The target is a bacterial ester cyclase, and the binder is an antibody Fv.

Target sequence: MSLVEQNKAILNRYMTAVNNHTVMDVLDLFADNFTDSSAPPGMPSGKEGFLAAHQVLETAFPDVRFTIDKVIAEGDKIGVVATGSGTNAGPFFGIPATGKTVTWWGVRLLRIENGKIAEAWGVFDQMGILQQMGVIPP

Starting Fv: VH: QVQLTESGPGLVAPSQSLSITCTVSGFSLKYYNIHWVRQPPGKGLEWLVVIGYDGEKSYNSALKSRLSISKDNSKSQVFLKMNSLQTDDTAMYYCARNHRMDYWGQGTTLTVSS VL: DIELTQSPATLSVTPGDSVSLSCRASQSVKRLLHWYQQKSHESPRLLIKYADQLQSGIPSRFSGSGSGTDFTLSINSVETEDFGMYFCQQPFLSKGTFGGGTKLEIK

In silico complex, binder last:
């Protein structure tokens, strides 16, 4: 199996756990020295901080789910464009739940090292989320 | 090894206050929500309150005036307080992690009796 | 507040029977509904999450279905260890509301 195929398999296992809300069951996919290079200031950049970001989304959108739109893999890197969606049934950064269905897009870049996720970058359309929640105008 | 453990006074007189502690291990309270749920003897489950990873709180509307919740992230502890106890507050009290409650403590019994 | 109504209150069956337990929400909770089992003298245990997803370690004879307001927990070929209480729960609007429960008991 090629390196690209192996790395795509790692991505698929990770994304499956994300969509099943079971990322704690796949901690073995992450390198011991994993770092989230896009972690917000004041947030830990290791595995626990990265997993906590999933809790932020799951709190706001308990049914959150991502659909992969595009995948690019080259060398030790995998880039993903994905659409997230969910029901705003909990607070989002202190903003009360609205009950609305919310959809956004984002990108994530993963670096794989020795068969494990070693580094992550990512960003998603937070403005679009806030607009759909009615916090800011369309 | 995710664990939650409840501890409380066991027996309390009517009109007094309850303080129960949920001590957690295997995860950080900075990143996870904690719920309190009680069960009177022979009865069903009654959700009480949640404290969020960010400290935000949501209460059972019928009990809100008597409940308070707080936490100390550095001690890995969540504190439930209930005022004006009556005999029908006798129950098993549980803490559980996150909205899907995939991890529960073993519970602690509170008896309210004169 | 969203109310969850479970029926029947009690279900008496013989081991080997297949059964269905109902949970109805007073307004749509989409697929945000979880099912729990509680055996005598034990803490509740998560069985089904998000209406139809089997929790890790739960036997495949358990399944869930439904969305919106009507949800079903099914047990195919009840085992003696399955007797106990079953609760549905929804987290909508930052609540943890439970249904009143269904007691599954031996006939």
């Amino acid at each position: 199996m090629s390196l690209v195929e192996q790395n795509k398999a790692i991505l698929n296992r990770y994304m499956t756990a994300v969509n099943n809300h079971t990322v704690m069951d796949v901690l073995d996919l992450f390198a011991d020295n994993f770092t989230d290079s896009s972690a917000p200031p004041g947030m830990p950049s290791g595995k626990e901080g990265f997993l906590a970001a999933h809790q932020v989304l799951e709190t706001a959108f308990p049914d959150v789910r991502f659909t992969i739109d595009k995948v690019i893999a080259e060398g030790d890197k995998i880039g993903v464009v994905a659409t997230g969606s969910g029901t705003n049934a909990g607070p989002f950064f202190g903003i009360p739940a609205t009950g609305k269905t919310v959809t956004w897009w984002g990108v994530r870049l993963l670096r794989i090292e020795n068969g494990k996720i070693a580094e992550a970058w990512g960003v998603f359309d937070q403005m679009g989320i806030l607009q759909q929640m009615g916090v800011i105008p369309p | 090894q995710v664990q939650l453990t409840e501890s409380g006074p066991g027996l309390v007189a009517p009109s007094q206050s309850l303080s129960i502690t949920c001590t957690v291990s295997g995860f950080s309270l900075k990143y996870y929500n904690i719920h309190w749920v009680r069960q009177p003897p022979g009865k069903g489950l009654e959700w009480l309150v949640v404290i969020g990873y960010d400290g935000e709180k949501s209460y059972n509307s019928a009990l809100k005036s008597r409940l308070s919740i707080s936490k100390d992230n550095s001690k890995s502890q969540v504190f439930l307080k209930m005022n004006s106890l009556q005999t029908d507050d006798t129950a098993m009290y549980y803490c559980a992690r996150n909205h899907r409650m995939d991890y529960w403590g073993q519970g602690t019994t509170l008896t309210v009796s004169s | 507040d969203i109310e969850l109504t479970q029926s029947p209150a009690t279900l008496s069956v013989t081991p080997g029977d297949s059964v269905s337990l109902s949970c109805r929400a007073s307004q749509s909770v989409k697929r945000l509904l979880h099912w729990y089992q509680q055996k005598s003298h034990e803490s509740p245990r998560l069985l089904i999450k998000y209406a139809d997803q089997l929790q890790s370690g739960i036997p495949s004879r358990f399944s869930g279905s439904g969305s919106g307001t009507d949800f079903t927990l099914s047990i195919n070929s009840v085992e003696t260890e399955d007797f106990g209480m079953y609760f549905c729960q929804q987290p909508f609007l930052s609540k943890g509301t439970f249904g009143g429960g269904t007691k599954l008991e031996i006939k």

The site spans helical residues around Asn20 and Gln55, loops carrying His21, Pro44 and Pro62, and the stretch from Thr87 to Thr101. Antibody residues are prefixed H: (heavy) or L: (light) and numbered sequentially along each chain; target residues have no prefix. All structures and binding changes here are computed, with nothing measured at the bench. Each variant is compared with the template, the best design up to that point.

## Variant 1

L:Tyr50Lys in CDR-L2 comes with L:Phe92Leu in CDR-L3. The starting Fv has no reliable placement on the target, so neither original residue has assignable contacts. The pair is predicted to be deleterious. Placement remains uncertain, leaving no structural explanation.

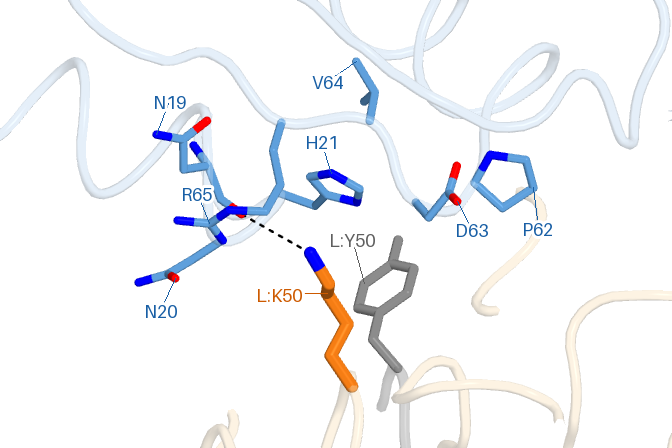
L:Tyr50Lys near target His21, Pro62 and Asp63, with the old side chain gray, the new one orange and target residues blue. These views use one predicted model apiece and draw its polar contacts as dashes; the text counts only contacts that most of the models share.

## Variant 2

L:Phe92Gln replaces the same ring, its partners still unknown, with an amide. This is predicted to be deleterious, again without a trustworthy pose to interpret.

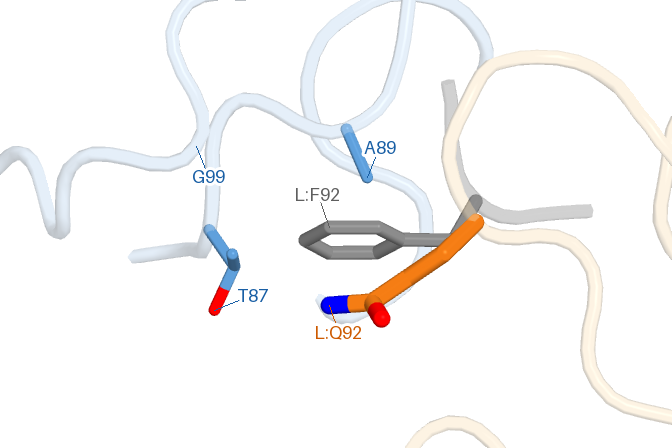
L:Phe92Gln with target Thr87, Ala89 and Gly99.

## Variant 3

H:Tyr53Val shrinks a CDR-H2 residue whose contacts are likewise undefined. The prediction is deleterious, and the complex stays too uncertain to say why.

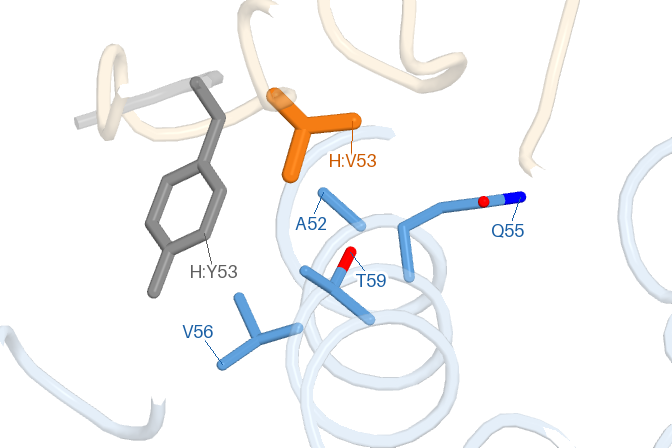
H:Tyr53Val with target Ala52, Gln55, Val56 and Thr59.

## Variant 4

L:Tyr50Leu changes the unplaced CDR-L2 tyrosine by itself. It is predicted to be strongly beneficial and becomes the template. The Fv now docks convincingly, with L:Leu50 against His21, Pro62 and Asp63. A compact hydrophobic side chain probably fits between the histidine and proline rings better than tyrosine does.

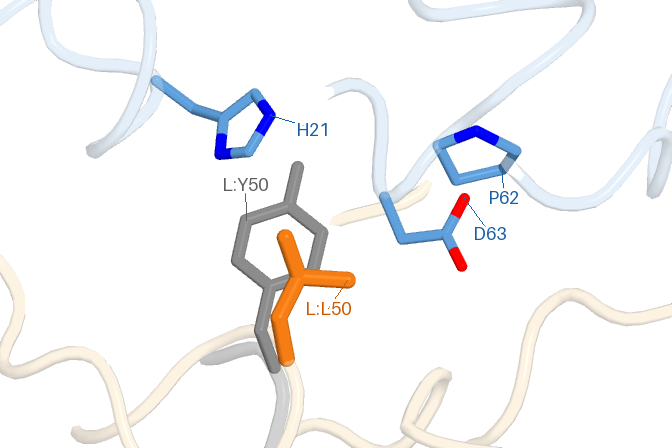
L:Tyr50Leu with target His21, Pro62 and Asp63.

## Variant 5

H:Glu56Tyr is paired with L:Phe92Trp. The glutamate grazes Gly94, while the phenylalanine lies against Thr87, Ala89 and Gly99. Together they are predicted to be neutral, so the template stays. H:Tyr56 reaches Pro91 and L:Trp92 keeps the phenylalanine's partners, but L:Leu50 loses His21. Gains and losses may cancel.

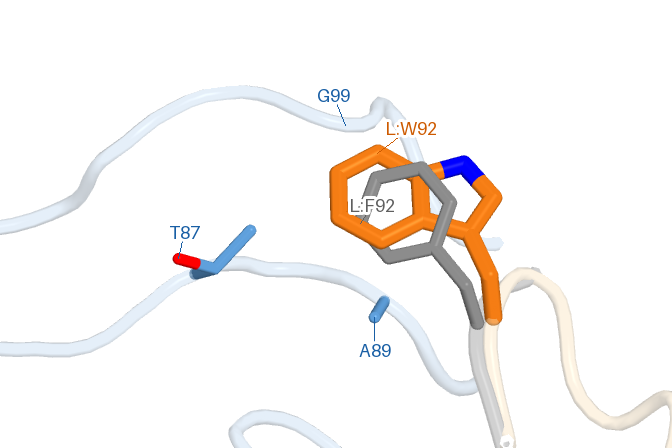
L:Phe92Trp with target Thr87, Ala89 and Gly99.

## Variant 6

H:Asp54Leu changes a CDR-H2 residue that only brushes Gly94, and L:Leu32Ile a CDR-L1 residue touching Pro62, Asp63 and Thr87. The combination is predicted to be beneficial, and both mutations carry forward.

H:Leu54 now meets Phe93, and L:Ile32 retains the leucine's partners. The H:Asn33 hydrogen bond to Thr59 and the L:Phe92 contact with Gly99 drop out. Leucine is a plausible improvement on a carboxylate beside an aromatic ring, but neither mutation is tested alone.

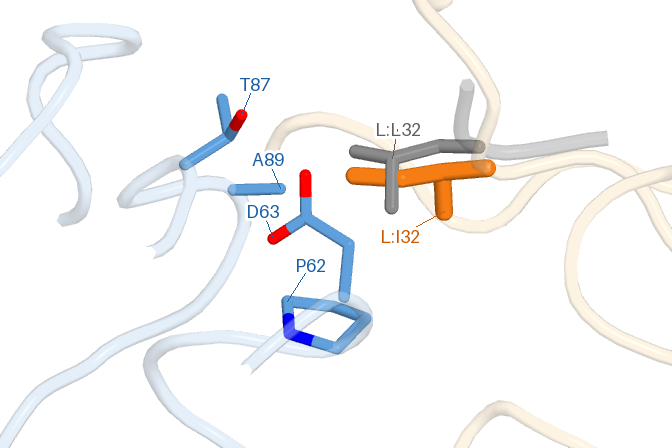
L:Leu32Ile with target Pro62, Asp63, Thr87 and Ala89.

## Variant 7

H:Asn98Tyr enlarges a CDR-H3 residue that hydrogen-bonds to Gln55. The predicted effect is deleterious. The tyrosine rests on Gln55 and bonds to its backbone and to Glu58, yet L:Gln53 loses its bond to the Asn19 backbone. The extra bulk may shift the Fv, trading a distant contact for local ones.

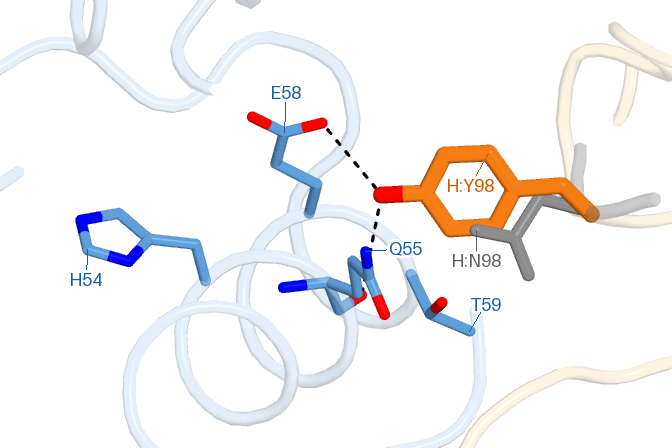
H:Asn98Tyr with target His54, Gln55, Glu58 and Thr59.

## Variant 8

L:Phe92Lys puts a charge where the ring covers Thr87 and Ala89. It is predicted to be strongly deleterious. Lysine hardly reaches Ala89, while L:Leu50 loses His21 and L:Gln53 its packing against Asn20. New hydrogen bonds, H:Arg100 to the His21 backbone and L:Lys30 to Thr87, apparently cannot replace a broad nonpolar face.

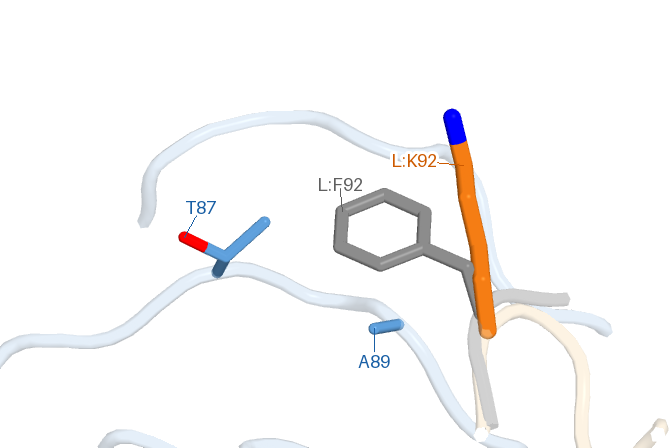
L:Phe92Lys with target Thr87 and Ala89.

## Variant 9

L:Ile32Pro alters the residue nestled against Pro62, Asp63 and Thr87. The mutation is predicted to be strongly deleterious, and the Fv no longer docks reliably. Proline has less reach and no backbone NH, so it may both remove packing and distort CDR-L1.

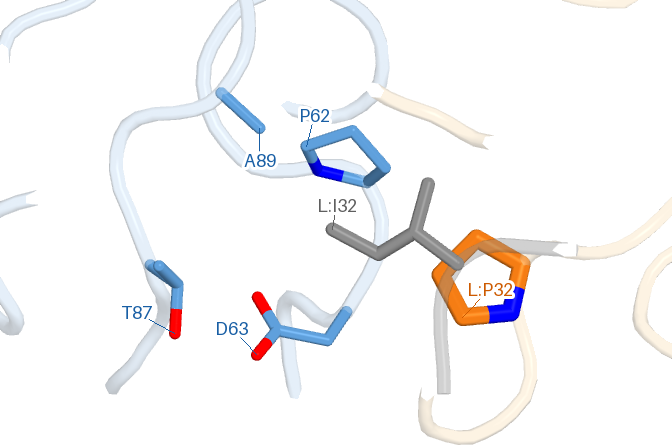
L:Ile32Pro with target Pro62, Asp63, Thr87 and Ala89.

## Variant 10

H:Tyr31Arg replaces a CDR-H1 tyrosine that hydrogen-bonds to the Gly42 backbone and contacts Met43, Pro44 and Ala52. A strongly deleterious effect is predicted. Arginine keeps only Ala52. Farther away, L:Lys49 and L:Leu50 lose His21, and L:Gln53 loses Asn19. This largely nonpolar patch seems to suit a rigid ring with a polar tip better than a flexible cation.

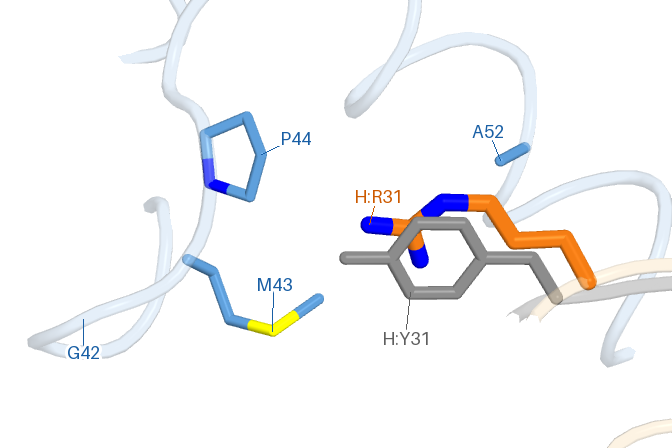
H:Tyr31Arg with target Gly42, Met43, Pro44 and Ala52.

## Variant 11

L:Pro91Leu changes a CDR-L3 residue in marginal contact with Ala89. It is predicted to be neutral and is not kept. Leucine is just as peripheral, which may explain the tolerance. H:Asn33 regains its Thr59 bond and H:His99 meets Glu58 and Thr59, without a net predicted benefit.

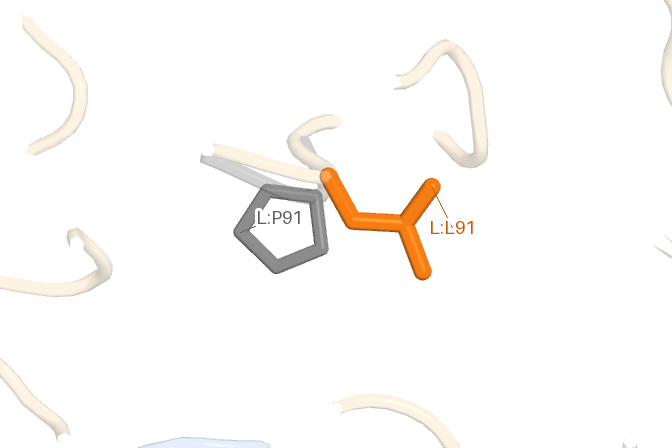
L:Pro91Leu, with no target residue close enough to be drawn.

## Variant 12

L:Phe92Asn swaps the ring over Thr87 and Ala89 for a short amide. This is predicted to be strongly deleterious. Asparagine holds only Ala89, L:Leu93 leaves Ala97, and the backbone bonds from L:Lys49 to Asn20 and L:Gln53 to Asn19 disappear. H:Asn33, H:His99 and L:Lys30 gain contacts, but the ring's coverage appears to matter more.

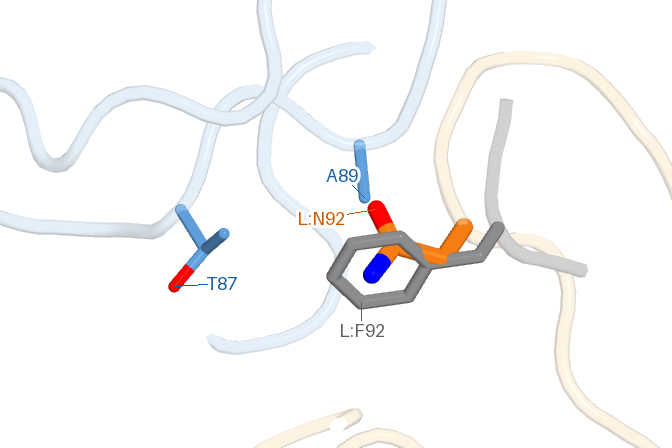
L:Phe92Asn with target Thr87 and Ala89.

## Variant 13

H:Ser28Val comes with L:Ser56Glu. The heavy-chain serine skims Glu48, and the light-chain serine hydrogen-bonds to Asp25. For the pair, the prediction is strongly deleterious.

H:Val28 settles against Glu48 and H:Asn33 bonds to Thr59, but L:Glu56 places a negative charge beside Asp25. L:Lys49 and L:Leu50 lose His21, and L:Gln53 loses Asn19. Repulsion is the likely cause, though the mutations are not separated.

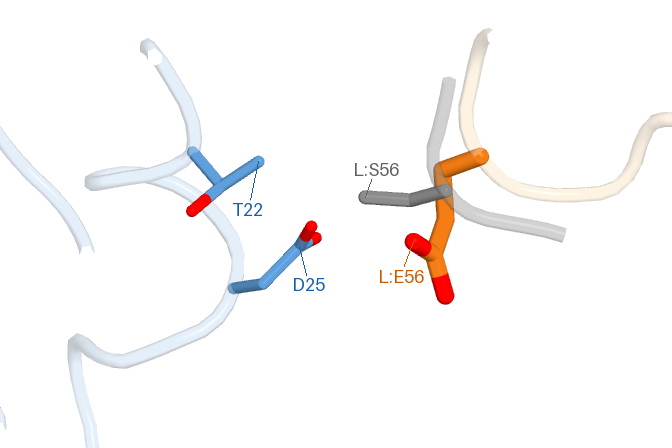
L:Ser56Glu with target Thr22 and Asp25.

## Variant 14

H:Gly52Tyr adds a side chain at a CDR-H2 position with no consistent target contact. It is predicted to be beneficial and joins the template. The ring spans Thr59 and Pro91, probably filling empty space between the helix and loop. H:Asn33 recovers its Thr59 bond, while H:Glu56 moves from Pro91 to Gly94 and bonds to its backbone.

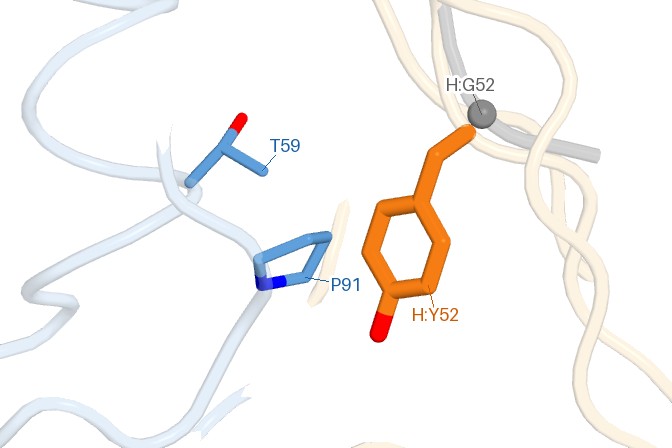
H:Gly52Tyr with target Thr59 and Pro91.

## Variant 15

L:Lys30Val is combined with L:Phe92Asn. The lysine lies along Thr87 and hydrogen-bonds to Thr101, and the phenylalanine here covers Thr87, Ala89 and Gly99. The pair is predicted to be deleterious. L:Val30 only grazes Asp63 and Thr87, L:Asn92 scarcely meets Ala89, and L:Leu93 loses Ala97. Since L:Phe92Asn is unfavorable alone in an earlier template, the valine's share is unclear.

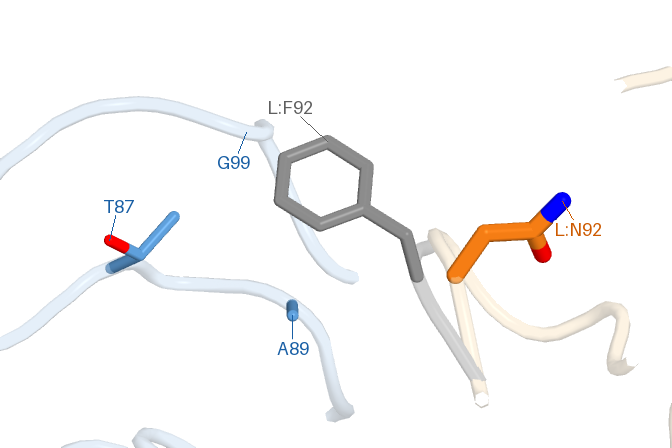
L:Phe92Asn with target Thr87, Ala89 and Gly99.

## Variant 16

L:Lys49Leu accompanies L:Leu50Phe. The framework lysine bonds to the Asn20 backbone and touches His21, and the leucine contacts His21, Pro62 and Asp63. Together they are predicted to be strongly deleterious.

L:Phe50 keeps those partners, but L:Leu49 makes no lasting contact. The salt bridge from H:Arg100 to Glu58 and the bond from L:Ser56 to Asp25 break. H:Arg100 bonds to the His21 backbone instead, and L:Gln53 switches from the Asn19 backbone to that of Asn20. Either losing the amine or adding the ring could upset this polar network.

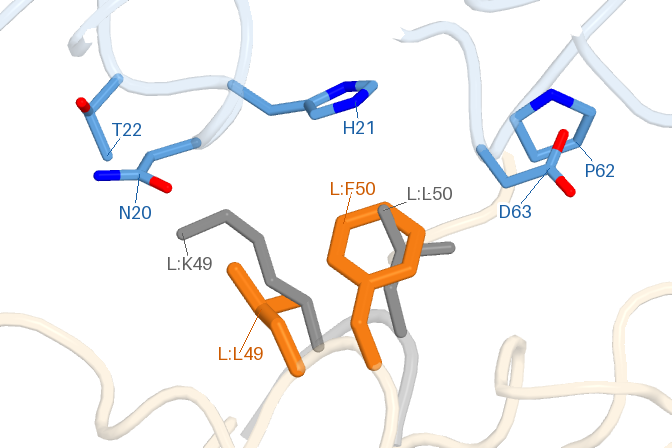
L:Lys49Leu and L:Leu50Phe with target Asn20, His21, Thr22, Pro62 and Asp63.

## Variant 17

H:Tyr52Arg replaces the ring bridging Thr59 and Pro91. The change is predicted to be deleterious. Arginine keeps Pro91 but not Thr59, and L:Leu93 loses Ala97, although H:Tyr53 gains a bond to the Phe93 backbone. A flat ring probably fills this uncharged gap better.

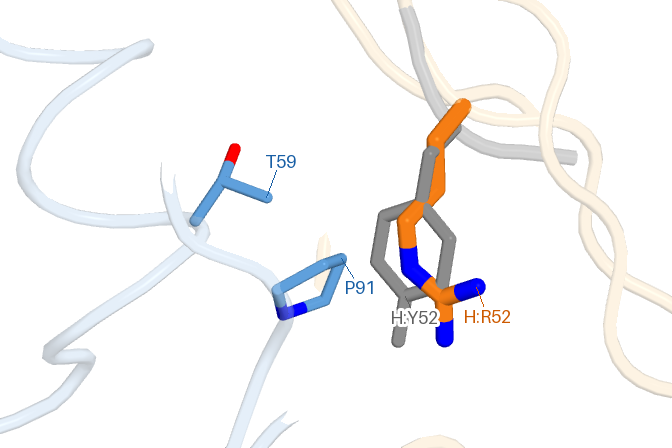
H:Tyr52Arg with target Thr59 and Pro91.

## The resulting design

The best overall is variant 14, carrying H:Gly52Tyr, H:Asp54Leu, L:Leu32Ile and L:Tyr50Leu. It has a confidently modelled interface and is predicted to bind far better than the starting Fv.

Final Fv: VH: QVQLTESGPGLVAPSQSLSITCTVSGFSLKYYNIHWVRQPPGKGLEWLVVIYYLGEKSYNSALKSRLSISKDNSKSQVFLKMNSLQTDDTAMYYCARNHRMDYWGQGTTLTVSS VL: DIELTQSPATLSVTPGDSVSLSCRASQSVKRILHWYQQKSHESPRLLIKLADQLQSGIPSRFSGSGSGTDFTLSINSVETEDFGMYFCQQPFLSKGTFGGGTKLEIK

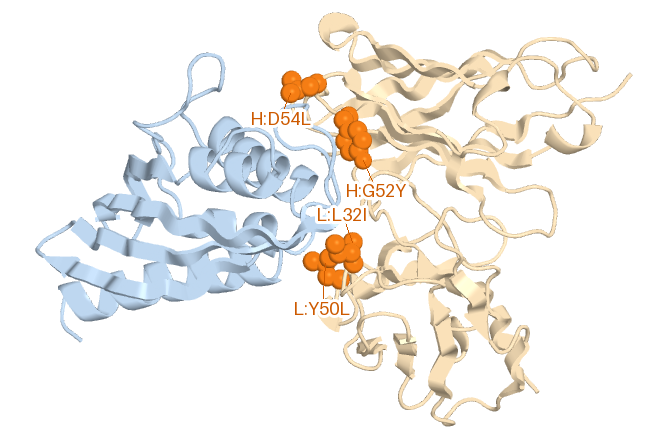
The whole complex, with the target pale blue, the Fv pale orange and side chains that differ from the start as orange spheres.

## What this target wants

The predictions favor aliphatic side chains at L:50 and L:32 around Pro62, with L:Leu50 also reaching His21. They favor aromatics on either side: H:Tyr31 at the Gly42 to Pro44 loop, H:Tyr52 between Thr59 and Pro91, and L:Phe92 over Thr87 and Ala89, where tryptophan may also fit. H:Leu54 beside Phe93 looks useful, though its evidence is shared with L:Ile32.

Polar contacts complete the modelled interface: L:Lys49 and L:Gln53 to the backbone of Asn20 and Asn19, L:Ser56 to Asp25, H:Asn98 to Gln55, and H:Arg100 to Glu58. L:Leu93 and L:Ser94 also make backbone bonds with Ala89.

The predictions argue against replacing those aromatics with cations, putting amides at L:92 or proline at L:32, and introducing tyrosine at H:98. An acid facing Asp25 is probably unfavorable too. Added local contacts do not guarantee a predicted gain, especially when the light chain loses its hold on Asn19 to His21.